The target is a bacterial DUF1207 domain-containing protein: MEANPAADEIGPLFTLFLLTETEYRPSLFFGSSSDRIGSPAGKQSYFATLSKYMLPLRSSFYASLNYSEWDESFNIPFGAEFNFGKGISVRSMYDGQRSHLLFNFYGETYGASLMYIWLEKIGISISFGIF

The starting design is a nanobody, numbered sequentially rather than by an antibody scheme: QVQLVESGGGLVQAGGSLRLSCAASGSDGLILMMGWYRQAPGKQREVVATSFFFGATKYADSVKGRFTISRDNDKNTVDLQMNNLKPEDTADYYCRASIIEGPGRVGDYWGQGTQVTVSS

Predicted complex (target, then binder):
């Protein structure tokens, strides 16, 4: 039996842009996706998200108002990613219930991530690109 | 893990043309936007052109009429056709993508860059 949480088989991922990102303002869009990690199959989230990349800081930020079908309530996911150069970045995020950290390392032909999920479980992802 | 790979840079004479391409791999999330940025030596990185999921595009004033961004959602690629190139267009060109990765969550990714040099 495989680990197949029906998240990839679930309802559509869609987006409606209300405002596109510019140098001076964030984007604003509505969207829907499968609910957060751990949710039962078939549960959706519906969200309005502000997102902006800050070029001088080499950082991105987002914050959302999200309705979770799993919780049957609203929550506020948010997060940031900081790019330190030389293929190193750190992502910190709150998914509306729990927080996560990702430490990312990139080269031209490889990528690796050390993941600290729910601030209690450690995962590793390794990928290779062929050019 | 998402990776962006740029190609198509090089050396070209003023008035010439180049086509840059960027391919995103490693994600099945919805790509909200893909775009091209550039950074000349000693200057801050600046936006050149962006393409949004539903087809809207935006260009820097300095490249309007000369550059065309196009996106293939089936291949997750974005191309930048650069015509009538000027020495002022010399820079490292970087691909950026913003991707929905979960409830309210957006990831931003950058490529490693490709050099464009325009000689007089």
């Amino acid at each position: 039996m495989e680990a197949n949480p029906a998240a990839d088989e679930i309802g559509p991922l869609f987006t409606l842009f209300l405002l596109t990102e510019t140098e001076y303002r964030p984007s604003l869009f509505f969207g829907s996706s499968s609910d957060r990690i751990g949710s039962p199959a078939g549960k959706q989230s519906y969200f309005a998200t502000l997102s902006k990349y800050m070029l001088p800081l080499r950082s991105s930020f987002y914050a959302s108002l999200n309705y979770s079908e799993w919780d049957e309530s609203f929550n506020i996911p948010f997060g940031a990613e900081f790019n330190f150069g030389k293929g190193i970045s750190v992502r910190s995020m709150y998914d509306g219930q729990r927080s996560h950290l990702l430490f990312n390392f990139y080269g031209e032909t490889y990528g690796a991530s050390l993941m600290y999920i729910w601030l209690e479980k450690i995962g590793i992802s390794i990928s290779f690109g062929i050019f | 893990q998402v990776q962006l790979v740029e190609s198509g840079g090089g050396l070209v004479q003023a008035g010439g043309s180049l086509r840059l391409s960027c391919a995103a791999s490693g994600s099945d999330g919805l790509i909200l936007m893909m775009g091209w940025y550039r950074q000349a030596p000693g200057k801050q990185r600046e936006v050149v052109a962006t393409s949004f999921f539903f087809g809207a595009t935006k260009y820097a004033d300095s490249v309007k009429g000369r550059f065309t961004i196009s996106r293939d959602n089936d291949k997750n690629t974005v191309d930048l056709q650069m015509n009538n190139l000027k020495p002022e267009d010399t820079a490292d060109y970087y691909c950026r993508a913003s991707i929905i990765e979960g409830p309210g969550r957006v990831g931003d990714y950058w490529g490693q860059g490709t050099q464009v040099t325009v000689s007089s």

Its CDR3 lies across the target's strands, meeting F29, Y53, Y62 and R91. CDR1 and CDR2 reach target T15, F17 and T20, while the framework rests against target L55 and Y106. All structures here are modeled, so every effect on binding is a prediction.

Each candidate modifies the template, the best design so far. Replaced residues belong to the binder, and the partners they touch belong to the target.

## Candidate 1

L30 in CDR1 touches L13, and I100 in CDR3 touches F29. How does L30F with I100V stack up against the template on predicted binding?

Ahead of it, becoming the new template. F30 meets T15, V100 reaches both F29 and F47, and binder G104 gains a backbone hydrogen bond to T49. The shorter valine may let CDR3 settle closer, though either replacement could be responsible.

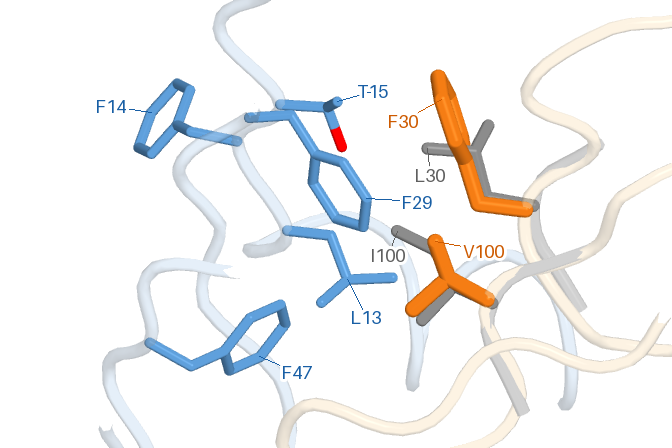
I100V and L30F near target L13, T15, F29 and F47, with old side chains gray, new ones orange and target residues blue. Throughout, dashed lines are the polar contacts of just the one model drawn; the text follows the consensus of the predictions, so the two can differ.

## Candidate 2

F30 rests on T15, P103 on D35, R36 and S45, and R105 on Y62 and M93. Would F30L, P103I and R105N disrupt modeled binding?

Yes, binding is predicted to suffer. I103 adds a backbone hydrogen bond to S33, and N105 hydrogen-bonds to Y62 but leaves M93. Smaller side chains at 30 and 105 may give up useful packing.

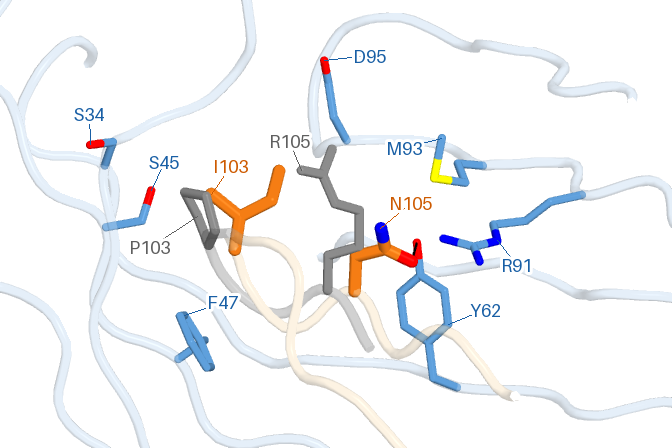
P103I and R105N near target S45, Y62 and M93.

## Candidate 3

F54 in CDR2 has no stable partner, and G102 in CDR3 grazes S33 and F47. If you tried F54L with G102W, what would you anticipate?

A steep predicted decline, with no reliable pose. Tryptophan may be too bulky for a spot that held glycine.

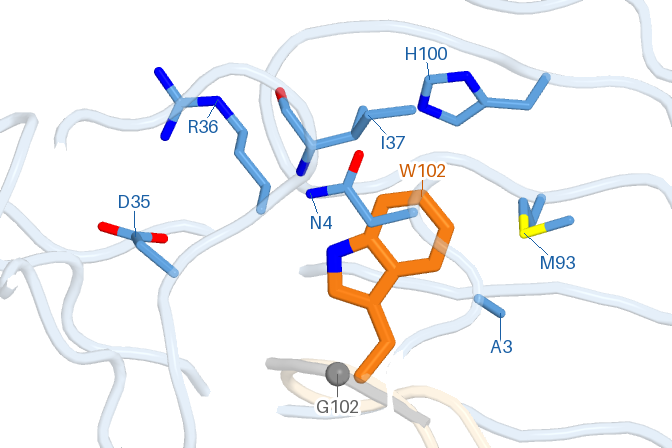
G102W near target D35, R36 and M93.

## Candidate 4

D28 in CDR1 makes no lasting contact, L32 lies against F17 and F29, and D108 in CDR3 touches S60. Are D28N, L32F and D108E together a predicted improvement or regression?

A regression. N28 stays unengaged, F32 loses F29, and E108 brings its negative charge near target E21. Lost packing and repulsion could both contribute.

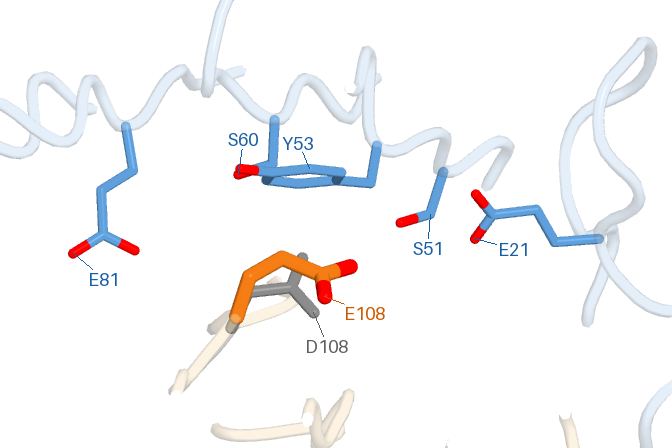
D108E near target E21, Y53 and S60.

## Candidate 5

D28 has no regular partner, while Y109 in CDR3 hydrogen-bonds to R91. How does D28I with Y109S compare with the template in the model?

It falls behind. I28 only brushes E2, and S109 is apparently too short to keep the bond to R91.

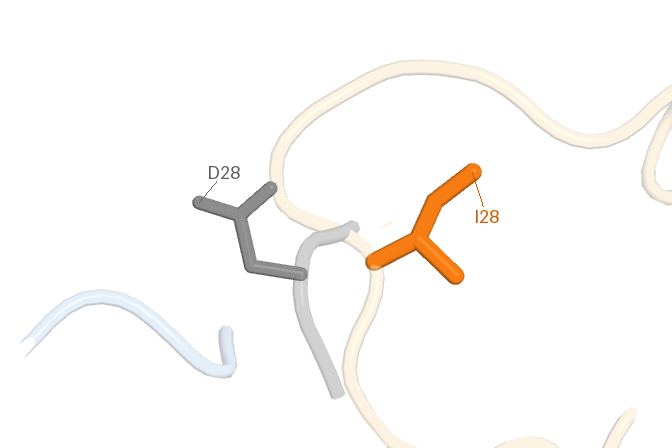
D28I, with the old binder laid onto the new pose and no target residue close enough to draw.

## Candidate 6

L32 contacts F17 and F29, and F52 in CDR2 contacts T20. Would L32P with F52M disrupt binding?

Yes, the prediction is worse. M52 touches F17 and T20, while P32 trades F29 for T15. Leucine may be better shaped to bridge the two target rings.

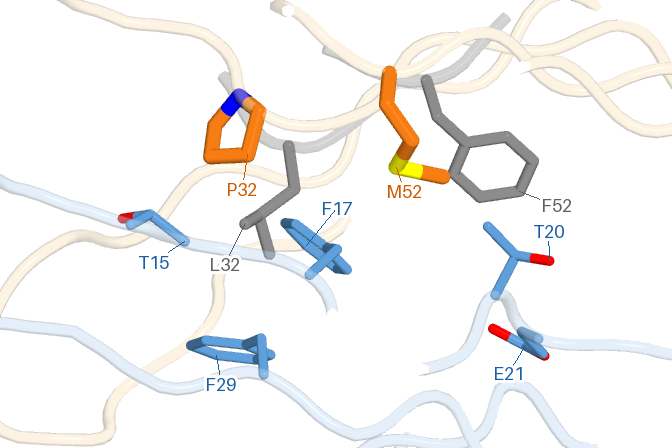
L32P and F52M near target T15, F17, T20 and F29.

## Candidate 7

D28 remains unengaged, and V100 sits against F29 and F47. What would you anticipate from D28R with V100A?

Essentially no predicted change, and the template stays. R28 skims A7 and A100 loses both rings, suggesting that valine's packing is dispensable.

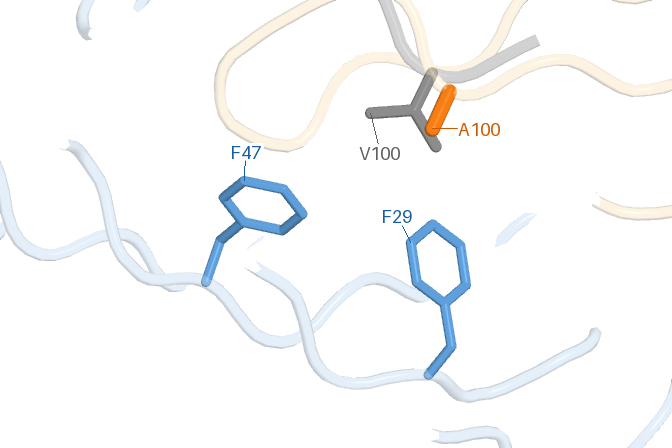
V100A near target F29 and F47.

## Candidate 8

In CDR3, V106 nestles against F29 and S51, and G107 lightly touches R91. Is V106R with G107S a predicted improvement or regression?

A large regression, without a dependable pose. A long, charged arginine may not fit valine's site, or the loop may need glycine's flexibility.

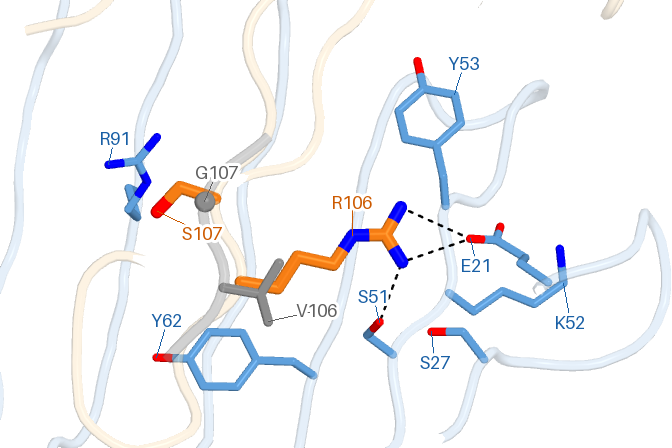
V106R and G107S near target S51, Y62 and R91.

## Candidate 9

F52 touches T20, and the backbone of G104 hydrogen-bonds to T49. Where does F52Y with G104M stand against the template on computed binding?

Behind it. Y52 adds a hydrogen bond to the E21 backbone, and M104 reaches F47, Y62, S64, N66 and P77. However, the T49 bond disappears and binder V100 and P103 lose contacts, suggesting that methionine displaces the loop.

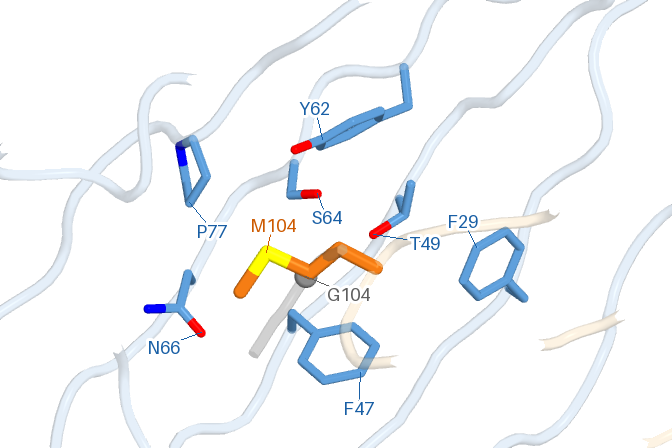
G104M near target F47, T49, Y62 and P77.

## Candidate 10

F54 has no settled contact, and D108 touches S60. Would F54W with D108Y disrupt binding?

No, predicted binding looks undisturbed, and the template is kept. W54 reaches F17, and Y108 hydrogen-bonds to E21, S51 and the K52 backbone. Binder Y37 loses L55, perhaps offsetting those gains.

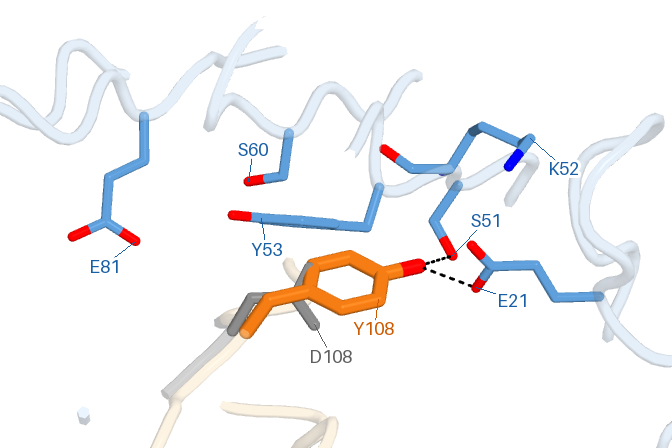
D108Y near target E21, S51, K52 and Y53.

## Candidate 11

P103 lies against D35, R36 and S45, and D108 against S60. What would you expect from P103I with D108N?

A predicted improvement, giving a new template. I103 adds D95 and a backbone hydrogen bond to S33; unlike proline, it has a backbone NH to offer. N108 touches Y53 and hydrogen-bonds to S60 and, through its backbone, E81. Binder R96 loses its salt bridge to E21.

Removing a negative charge near target E21 and E81 plausibly helps. P103I also appeared in the weaker candidate 2, so its own contribution is uncertain.

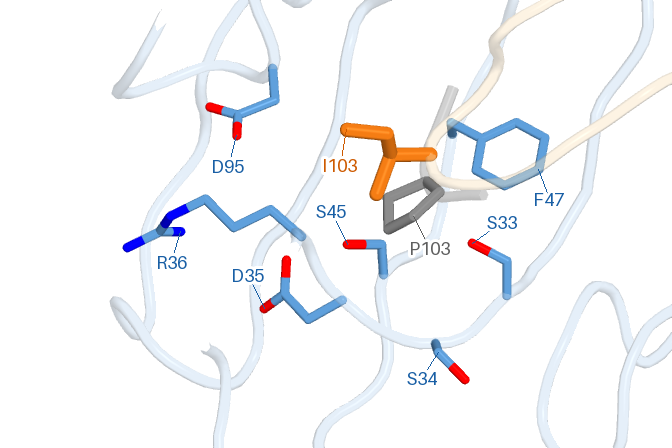
P103I near target S33, D35, R36 and D95.

## Candidate 12

F54 now touches F17, R96 at the base of CDR3 leans on Y53, and Y109 grazes R91. Do F54V, R96H and Y109L make a predicted improvement or regression?

A severe regression, with no trustworthy pose. All three side chains shrink, possibly removing support at several places at once.

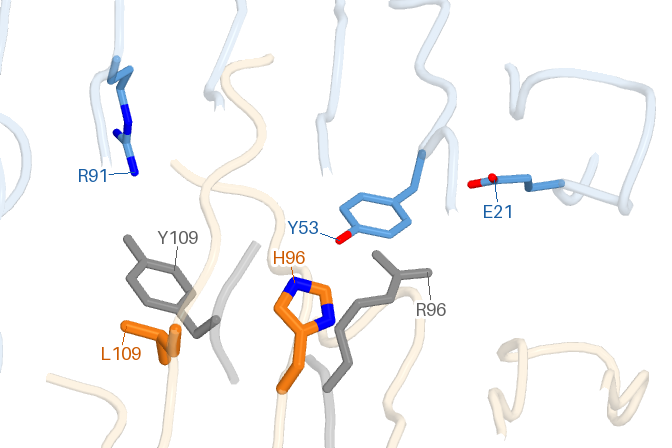
R96H and Y109L near target E21, Y53 and R91.

## Candidate 13

M33 in CDR1 has no stable partner, E101 in CDR3 forms a salt bridge with R91, and G102 brushes S33. How do M33Q, E101W and G102S stack up against the template?

Ahead in the model, and all three carry forward. Q33 just reaches E21, W101 lies along D8, E9 and I10, and S102 pairs backbone to backbone with I10. Binder F30 gains P12, R105 forms a salt bridge with D8, and R96 regains E21. Engaging the target's N-terminal loop seems to outweigh losing the R91 bridge.

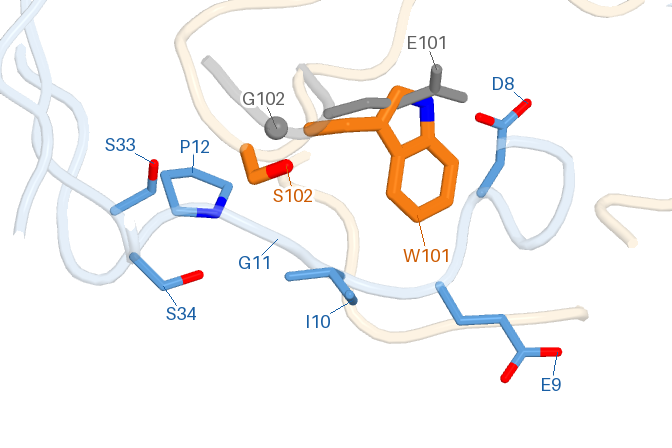
E101W and G102S near target D8, E9, I10 and P12.

## Candidate 14

In CDR1, G26 makes no lasting contact and Q33 grazes E21. Would G26Y with Q33W disrupt binding?

Yes, badly by prediction, leaving no reliable pose. The old contacts explain little, but two large rings might distort CDR1.

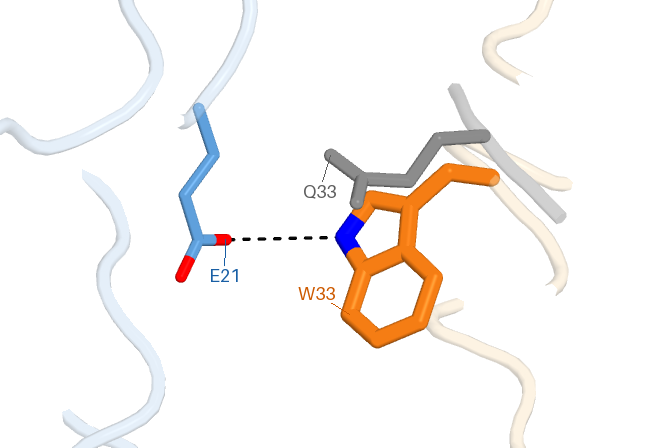
Q33W near target E21.

## Candidate 15

F52 and F54 both touch F17 and T20, while W101 covers D8, E9 and I10. What would you anticipate from F52Y, F54A and W101R?

A predicted decline. Y52 bonds to the E21 backbone but leaves F17, A54 loses contact, and R101 only skims E9 and P12. Binder S102 also releases I10. Even beside acidic residues, tryptophan's broad surface may serve better than a positive charge.

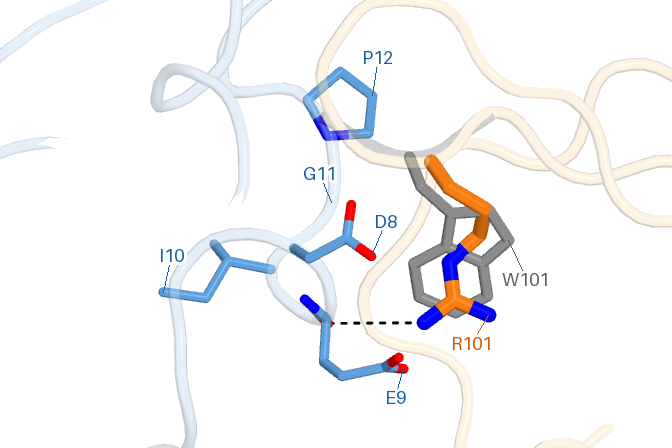
W101R near target D8, E9, I10 and P12.

## Candidate 16

S27 in CDR1 is unengaged, V100 touches F29, and R105 contacts Y62 and forms a salt bridge with D8. Are S27G, V100N and R105D a predicted improvement or regression?

Neither; they perform on par, and the template stands. G27 stays free, N100 hydrogen-bonds to T15, and D105 pairs with R91 and hydrogen-bonds to Y62. These gains may be canceled as binder W101 loses D8 and E9 and S102 loses its bond to I10.

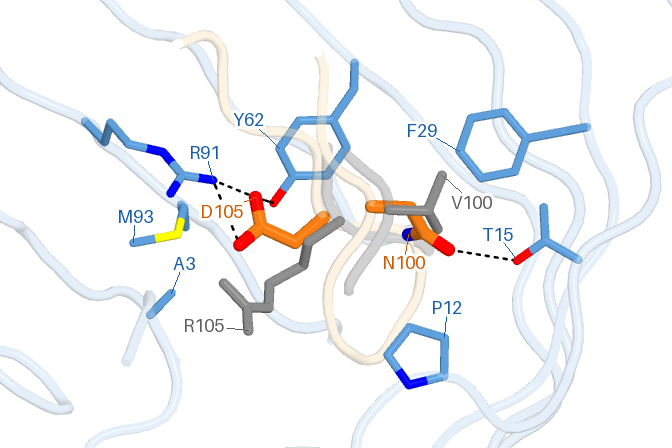
R105D and V100N near target T15, F29, Y62 and R91.

## Candidate 17

L32 spans F17 and F29, and the G104 backbone bonds to T49. How does L32K with G104R compare on modeled binding?

Far behind, with no credible pose. Lysine puts a charge against two hydrophobic rings, and arginine may crowd the glycine site.

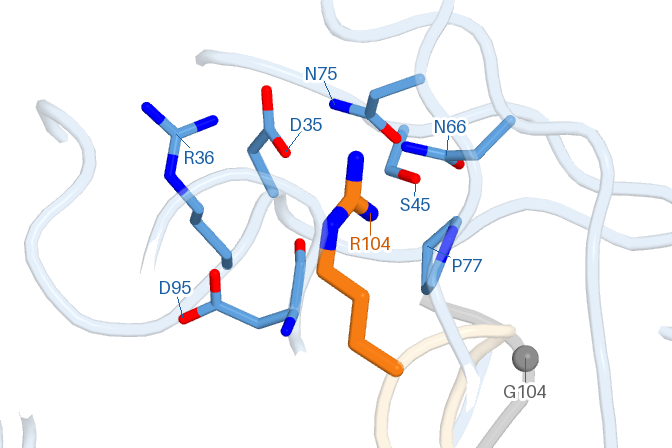
G104R laid onto the earlier design's pose, near target D35, R36, N66 and P77.

## What the target wants

The best design is candidate 13: QVQLVESGGGLVQAGGSLRLSCAASGSDGFILQMGWYRQAPGKQREVVATSFFFGATKYADSVKGRFTISRDNDKNTVDLQMNNLKPEDTADYYCRASIVWSIGRVGNYWGQGTQVTVSS

It carries L30F, M33Q, I100V, E101W, G102S, P103I and D108N. Its predicted binding is far better than the starting design's, with moderate confidence in the interface.

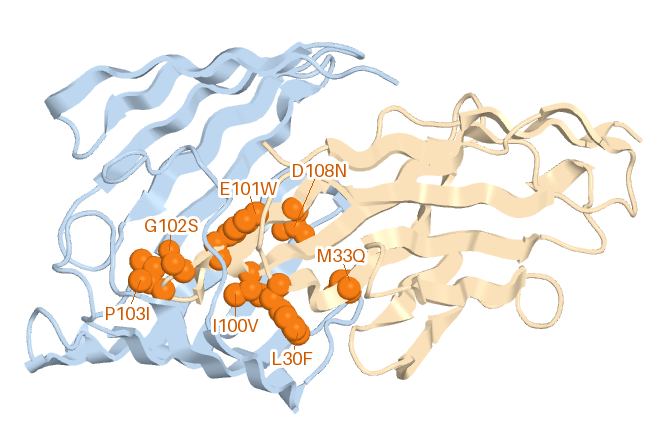
The final complex, with the target pale blue, the binder pale orange and side chains that differ from the start as orange spheres.

Because replacements came in groups, each preference is an inference. The predictions favor hydrophobic cover for target P12, T15, F17, T20 and F29, supplied by binder F30, L32, F52, F54 and V106. In CDR3, they favor tryptophan at 101 and a small residue at 102 against target D8 to I10, isoleucine at 103 beside D35 and R36, and glycine at 104 by T49. Near target E21, Y53 and S60, they favor arginine at 96 and neutral asparagine at 108. Framework Y37, R45 and W110 keep their hold on target L55.

Binder positions 100 and 105 appear more tolerant. The predictions discourage replacing L32 or F52, shrinking F54 or Y109, adding bulk at 102 or 104, and placing arginine at 106 or glutamate at 108. Extra contacts seem to bring little when they cost the binder its existing ones.